# Shaping a minibinder for a bacterial sensory transduction regulator

The starting design is a 69-residue minibinder that lays a helix across its target's strands and pairs one of its own strands with the edge of that sheet. The target is a sensory transduction regulator from the Bacteroidota/Chlorobiota group of bacteria, or possibly one domain of it.

Target sequence: MSHLDYIRTVEDAFKKLGINPNDAKAPIQGAWIFKRGSATIRVMLNSTPTSEGEQKTLAMMAHISEMPRRKQRQFFRRLLEMNSSFITERFEIFDNEIYLTASRYLEGLDSDEVVDMMKEISETADFVDDRIKKEFADAFGPPQPKSKK

Starting design: MSDKDKRILDAEVPMRDPDGNPLTAKGRVEIKEDEGILTVEIDGEPSNPEFAIRIANALTLTVLDELAQ

The two are predicted to dock like this:
Amino acid sequence: MSHLDYIRTVEDAFKKLGINPNDAKAPIQGAWIFKRGSATIRVMLNSTPTSEGEQKTLAMMAHISEMPRRKQRQFFRRLLEMNSSFITERFEIFDNEIYLTASRYLEGLDSDEVVDMMKEISETADFVDDRIKKEFADAFGPPQPKSKK
Amino acid sequence: MSDKDKRILDAEVPMRDPDGNPLTAKGRVEIKEDEGILTVEIDGEPSNPEFAIRIANALTLTVLDELAQ
């Protein structure tokens, strides 16, 4: 199966979501960027050689936040509890920032599966932006000099 | 394949291995016009394919963010 078939599969999923694939294309072939609600989702088709052979994957990633400066234990506990509810995605840390990541192998991928992944990651990222970041708003940024109404 | 038909971008990203130890993941993301999949070569030949995939995701994201600037 050609790599172009995987591009078509991803682009068909965008169409099923009502997103024009041309509007989502990133500056490089094999990657897309789209917004749903407040969330920005990056979609990537990767191949990486390993000792067990070439690993071909679809990955989706959303930046969630910088590392919180306060209440880290409470924030990380909240994110870990959410991870228990996910099928294809997880919160993770890299480059000292918080990301939401979904990935799977390309073999057998169809566009309905891509749609399901796009929905799950975008809904979770949007929920975090709308609810969790507000719940932990005082965990980020510099300390407030005075409390004000 | 001509030099114009592909582009290779070096990348690195601080992260942690599965045991929690810090590492700087390093590699190259290769872009080929006639394919549709980004080839990610990782320095150090990771033996765990799931960790290799995690590294590849991080390196590709880094390249994508750099190109968007």
């Amino acid at each position: 199966m050609s790599h172009l078939d995987y591009i078509r599969t991803v682009e068909d999923a965008f169409k099923k979501l009502g997103i024009n694939p041309n509007d989502a294309k990133a500056p490089i072939q094999g990657a897309w960027i789209f917004k749903r609600g407040s969330a920005t989702i990056r979609v990537m088709l990767n191949s990486t050689p390993t000792s067990e052979g070439e690993q071909k994957t679809l990955a989706m990633m959303a930046h969630i936040s910088e590392m919180p400066r306060r209440k880290q234990r409470q924030f990380f506990r909240r994110l870990l509890e959410m991870n228990s509810s996910f099928i294809t995605e997880r919160f993770e840390i890299f480059d000292n920032e918080i990301y939401l990541t979904a990935s799977r192998y390309l073999e057998g991928l169809d566009s309905d599966e891509v749609v399901d992944m796009m929905k799950e990651i975008s809904e979770t990222a949007d929920f975090v932006d709308d609810r969790i970041k507000k719940e932990f708003a005082d965990a980020f940024g510099p300390p407030q000099p005075k409390s004000k109404k | 394949m001509s030099d114009k038909d592909k582009r290779i971008l070096d990348a690195e990203v601080p992260m942690r291995d599965p045991d929690g130890n810090p590492l700087t993941a390093k590699g190259r993301v290769e872009i080929k016009e006639d394919e549709g999949i980004l080839t990610v070569e990782i320095d150090g030949e990771p033996s765990n394919p799931e960790f290799a995939i995690r590294i590849a995701n991080a390196l590709t994201l880094t390249v994508l963010d750099e190109l968007a600037q």

The binder's helix runs from the target's E52 and Q55 to its I28 and R42, while the binder's third strand hydrogen bonds to the backbone of target L45 and S47. All structures and effects described here are computer predictions, judged at the interface rather than measured. Each trial changes the reference, the best design so far.

## The loop before the third strand

What does E33→G + I37→K do to the starting design? Binder E33 only grazes target Q29, whereas I37 rests against target H3, L45, N46 and S47. The variant is predicted to bind far worse and is dropped. No reliable pose emerges, so its contacts cannot be read. A charge in a partly nonpolar site could be responsible, as could a looser loop, and the trial cannot separate the two.

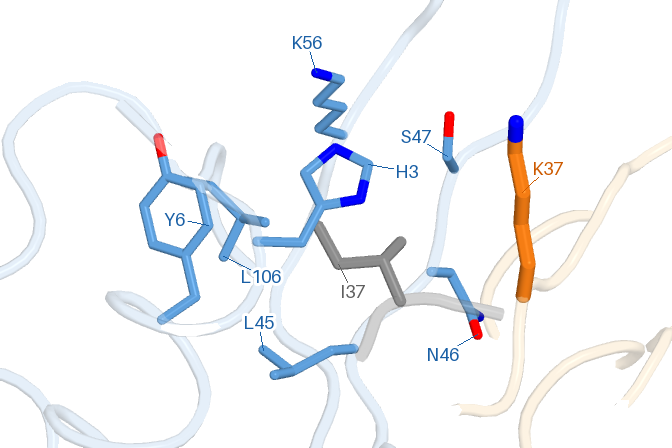
I37→K laid onto the starting pose near target H3, L45, N46 and S47, with the old side chain gray, the new one orange and target residues blue. The close-ups each come from a single predicted structure, whose polar contacts are dashed; the text counts only contacts that most of the models share.

How does I37→V fare at the same site? Valine has one carbon fewer than the isoleucine reaching those target residues. Predicted binding is about the same, and the reference stays. V37 keeps only the contact with target L45, which suggests that isoleucine's extra reach adds little.

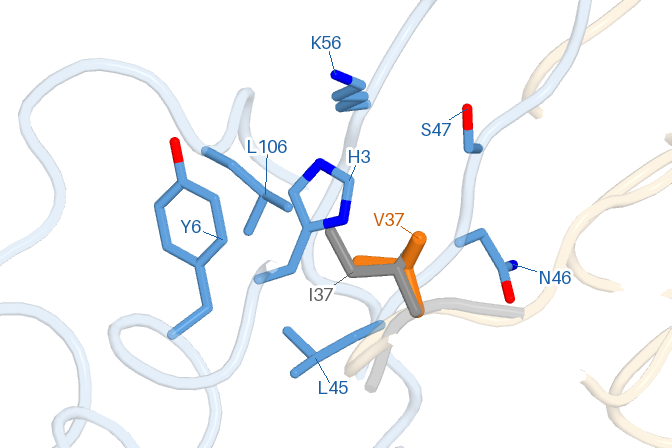
I37→V beside target H3, L45, N46 and S47.

## The start and middle of the helix

What happens with S47→T + A56→E? Binder S47 brushes target E52, and A56 lies against target T48. Together the changes are predicted to destabilize the complex, so neither is kept. T47 has no lasting contact, while E56 touches target N46 and hydrogen bonds to target T48 and T57. Binder P49 loses its contacts, and binder N57 switches its hydrogen bond from target N46 to S103. The new bonds may not repay this rearrangement, though either change could be the cause.

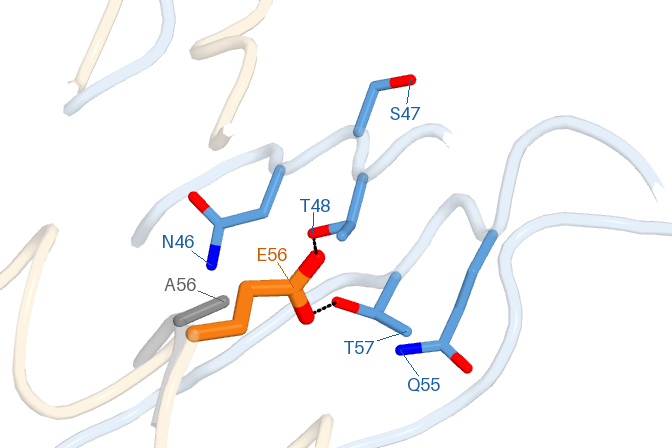
A56→E among target N46, T48 and T57.

What about P49→K, near the beginning of the helix? The binder's proline sits against target E52 and Q55. This variant is expected to be a stronger binder and becomes the reference. K49 keeps those contacts and adds a hydrogen bond from its backbone to E52, although binder E41 loses touch with target P49 and binder N57 loses its bond to target N46. Proline has no backbone NH to donate, so the gain may owe more to freeing that group than to lysine's charge.

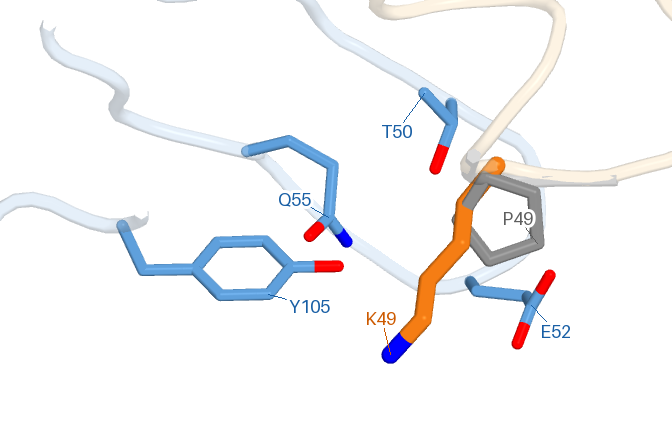
P49→K next to target E52 and Q55.

How does A56→K compare with this new reference? The binder's alanine touches just target T48. The change is predicted to leave stability essentially unaltered and is not adopted. K56 lies along target N46, S47, T48 and T57, hydrogen bonding to N46 and T57, while binder T60 loses its packing on N46. There is evidently room for a long side chain, but the cost of ordering it and stripping away its water may cancel the new contacts.

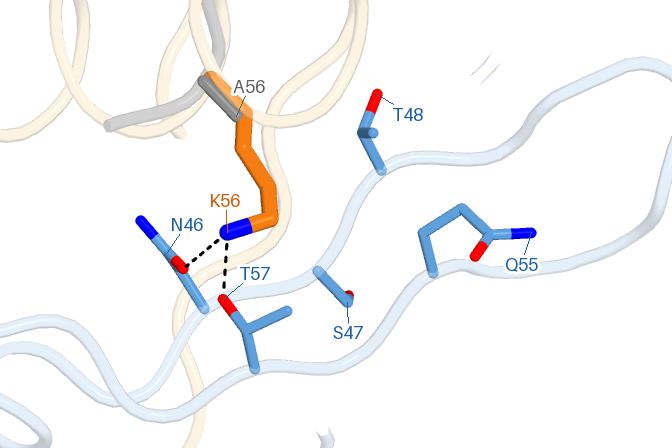
A56→K with target N46, S47, T48 and T57.

What follows from T60→A, one turn further along? In the starting design, this threonine contacts target M44 and N46 and hydrogen bonds to the latter. Alanine is predicted to stabilize the complex, and it is carried forward. A60 hardly reaches either residue, but binder N57 regains its bond to N46, binder E41 returns to target P49, and binder I37 reaches target K56. A small residue that favors helices plausibly lets its neighbors settle closer.

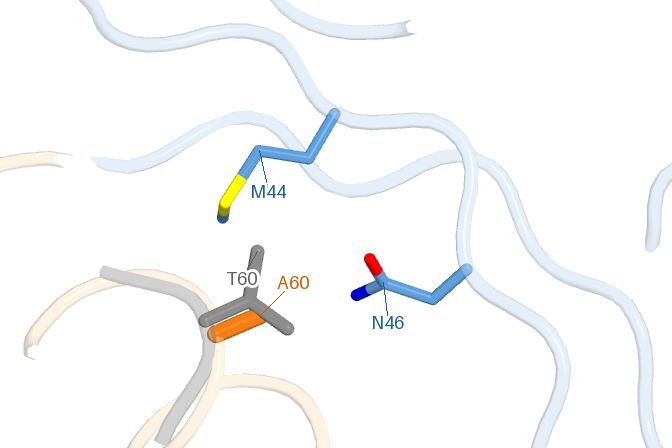
T60→A facing target M44 and N46.

## The first strand and the helix's contact face

What is the effect of P14→K + L61→S? Binder P14 rests on target D95 and shares a backbone hydrogen bond with it, while L61 sits among target R42, M44, M61, F94 and Y99. The pair is predicted to bind worse and is set aside. K14 makes no steady contact, and S61 hydrogen bonds to R42 but packs only against M61. Binder E35 and G36 gain bonds to target Q29, while binder I31 leaves target I28. Lost nonpolar packing is a likely cost, though this trial alone cannot assign it.

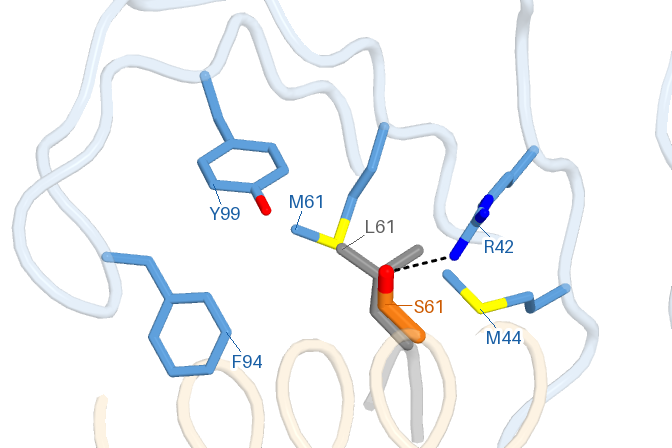
L61→S amid target R42, M44, M61, F94 and Y99.

And L61→S by itself? It replaces the same leucine, nestled among the target's methionines and aromatic rings. The result is expected to be a weaker binder, so leucine stays. S61 touches target M44 and M61 but no longer reaches R42, F94 or Y99. Serine appears too small and polar to fill this hollow, and that could account for the previous result without any harm from K14.

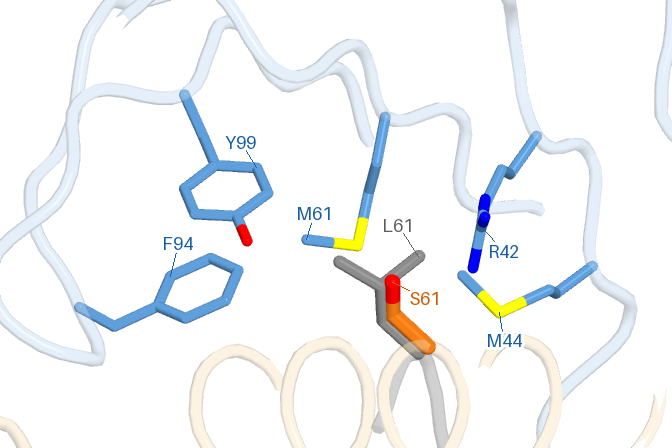
L61→S on its own, with target R42, M44, M61, F94 and Y99.

Where does I53→V lead? This binder isoleucine lies on target Q55, T57 and Y105. Predicted stability barely moves, and the reference is retained. V53 holds Q55 and T57 but falls short of Y105, while binder E45 gains a hydrogen bond to target S51. Either the tyrosine contact is worth little or the new bond offsets its loss.

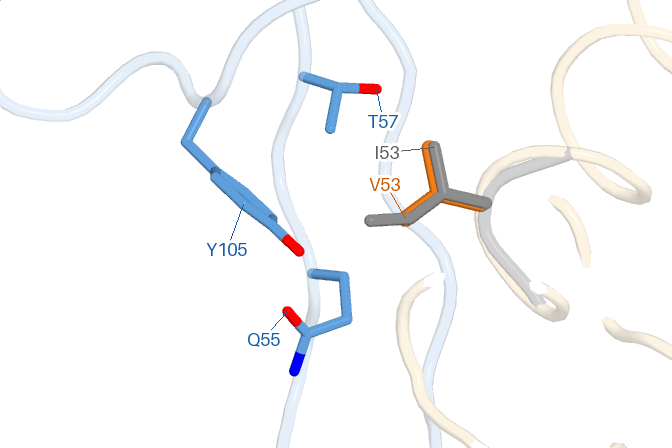
I53→V against target Q55, T57 and Y105.

## Around the target's L45 and I28

What does I37→L bring? In the current reference, binder I37 touches target H3, L45, N46, S47 and K56. Leucine is predicted to bind about as well and is not taken up. It gives up N46, picks up target L106 and keeps the rest. Taken with the valine trial, this suggests a site that accepts aliphatic side chains of several shapes.

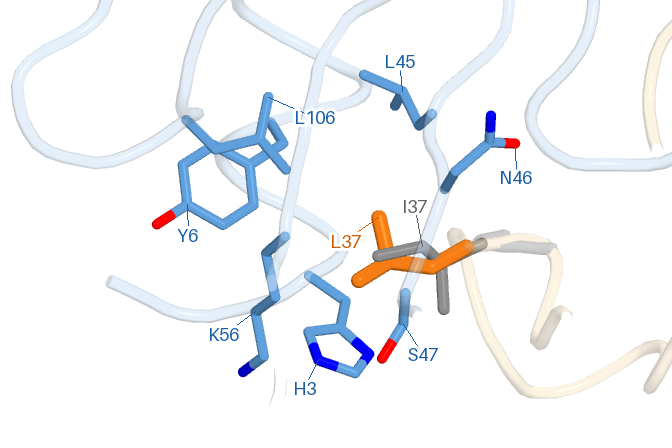
I37→L near target H3, L45, K56 and L106.

How does L64→K play out? Late in the binder's helix, L64 fits against target I28, A31, R42 and M44. The change is predicted to destabilize the complex severely, and it is discarded. K64 touches only R42, and farther away binder V13 and P14 lose their hold on target D95. Placing a positive charge on a greasy patch beside an arginine probably costs both packing and electrostatic repulsion.

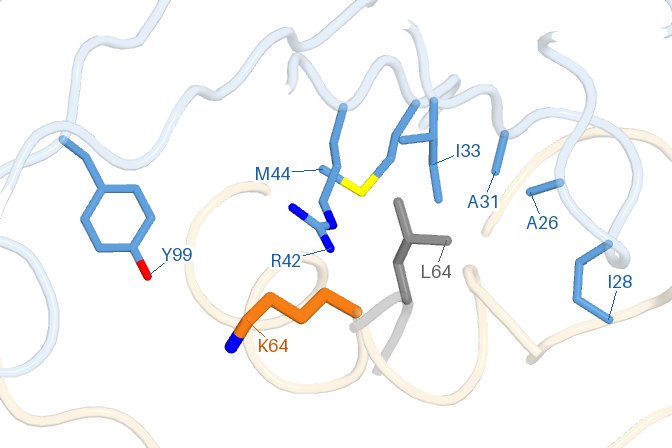
L64→K beside target I28, A31, R42 and M44.

## Near the target's D95

What comes of P14→K + E66→R? Binder P14 has its packing and backbone bond with target D95, while E66 makes no regular contact with the target. The combination is predicted to bind better and becomes the reference. K14 preserves the backbone pairing and forms a further hydrogen bond from its backbone to D95, while R66 stays clear of the target. Replacing proline may again free a useful NH, and the added positive charge may suit nearby acidic residues. Neither change is tested alone, so the credit belongs to the pair.

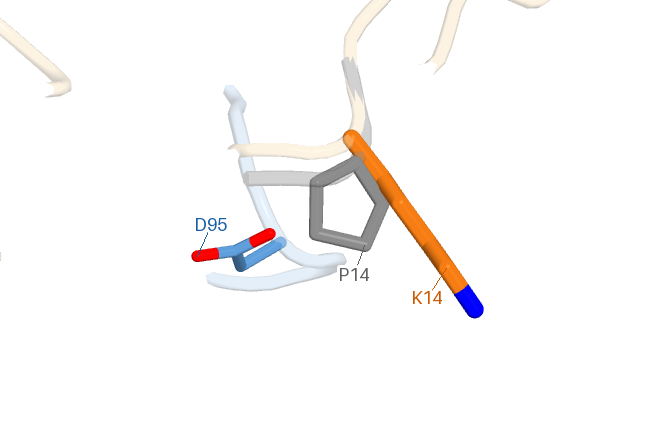
P14→K next to target D95.

Does E12→D make a difference? The binder's glutamate only skims target D95. No real change in binding is predicted, and E12 remains. Aspartate makes the same faint contact, as might be expected when a residue at the rim is shortened but keeps its charge.

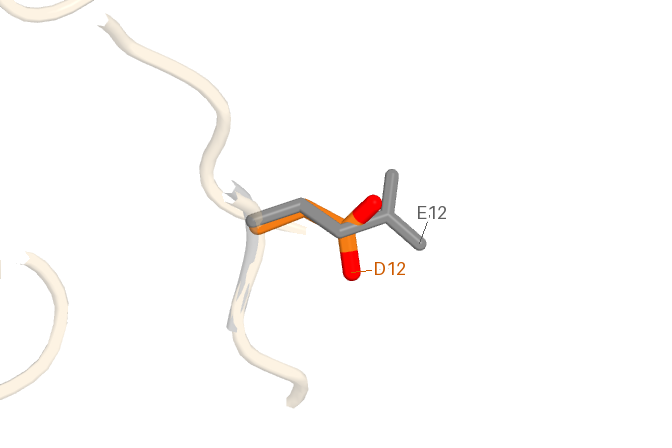
E12→D, with no target residue close enough to be drawn.

## The paired strand and the end of the helix

What does L38→T do at the edge of the sheet? Binder L38 contacts target I28 and G30, and its backbone pairs with target L45 and S47. The variant is expected to be neither a stronger nor a weaker binder, so the reference stands. T38 loses the side-chain packing but maintains the pairing. The backbone seems to do most of the work here, and threonine is well suited to strands.

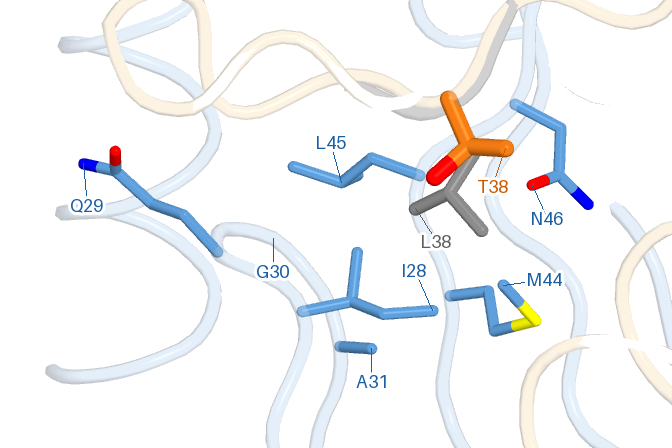
L38→T near target I28, G30 and L45.

What about V40→Q, further along that strand? Binder V40 shares a backbone hydrogen bond with target S47. Glutamine is predicted to bind much worse and is rejected. Q40 bonds to target N46 instead, and the whole pose shifts. Binder V13 and K14 lose contacts with target D95, and binder I31 slides from target I28 to P27. A compact, branched valine probably holds the strand in place in a way that the longer, polar glutamine cannot.

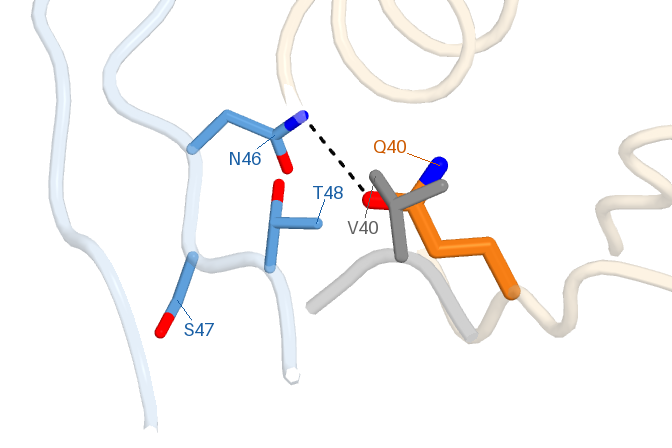
V40→Q alongside target N46, S47 and T48.

How does the complex respond to L64→H? This is again the binder leucine lying on target I28, A31, R42 and M44. Histidine is expected to make a weaker binder, and leucine is kept. H64 retains I28, A31 and R42 and reaches target A26 and I33, but it loses M44, and binder L38 leaves target G30. Like lysine, it is more polar than leucine, which likely suits this patch poorly despite its wider reach.

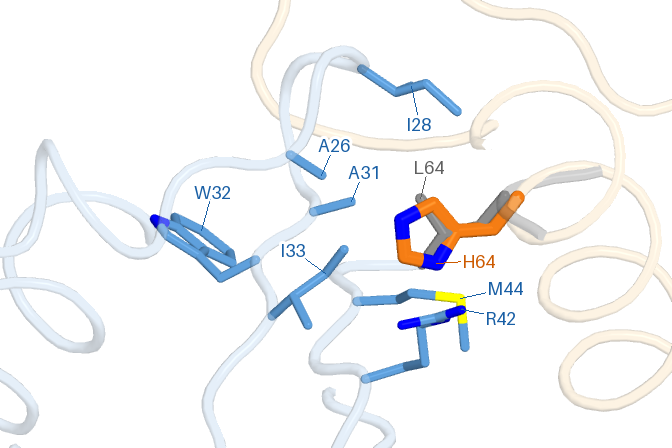
L64→H among target A26, I28, A31, I33, R42 and M44.

## What the target favors

The best design overall carries P14→K + P49→K + T60→A + E66→R. It is predicted to bind far better than the starting design, and its interface is modelled with confidence.

Final design: MSDKDKRILDAEVKMRDPDGNPLTAKGRVEIKEDEGILTVEIDGEPSNKEFAIRIANALALTVLDRLAQ

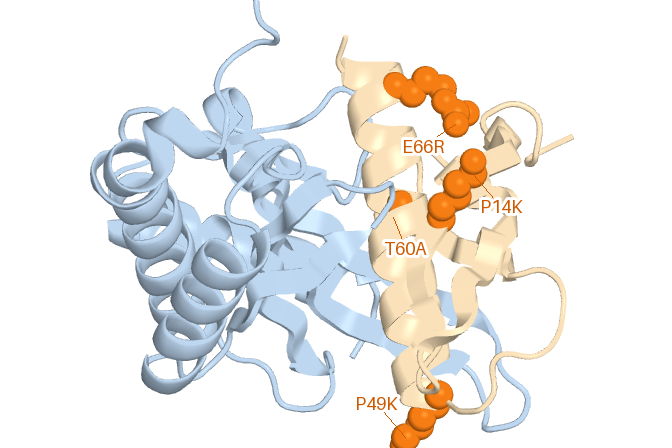
The final complex, with the target pale blue, the binder pale orange and the side chains that differ from the start shown as orange spheres.

The predictions favor leucines at binder positions 61 and 64, the first against target M44, M61, F94 and Y99, the second against target I28, A31 and M44. They also favor valine at 40, supporting the backbone pairing that binder residues 38 and 40 make with target L45 and S47. Salt bridges from binder R54 to target E92 and from binder D65 to target R42 flank the helix, though no trial tests them.

Binder position 60 does better with small alanine than with threonine. Lysine is preferred to proline at 49, by target E52, and also at 14, by target D95, at least when accompanied by R66. Positions 37 and 53 tolerate the aliphatic substitutes tried, and 12, 38 and 56 allow some variation without predicted gain.

The main things to avoid are polar or charged side chains at binder positions 61 and 64, and a long polar one at 40. On this target, extra side-chain hydrogen bonds appear to count for less than snug nonpolar packing and intact backbone pairing.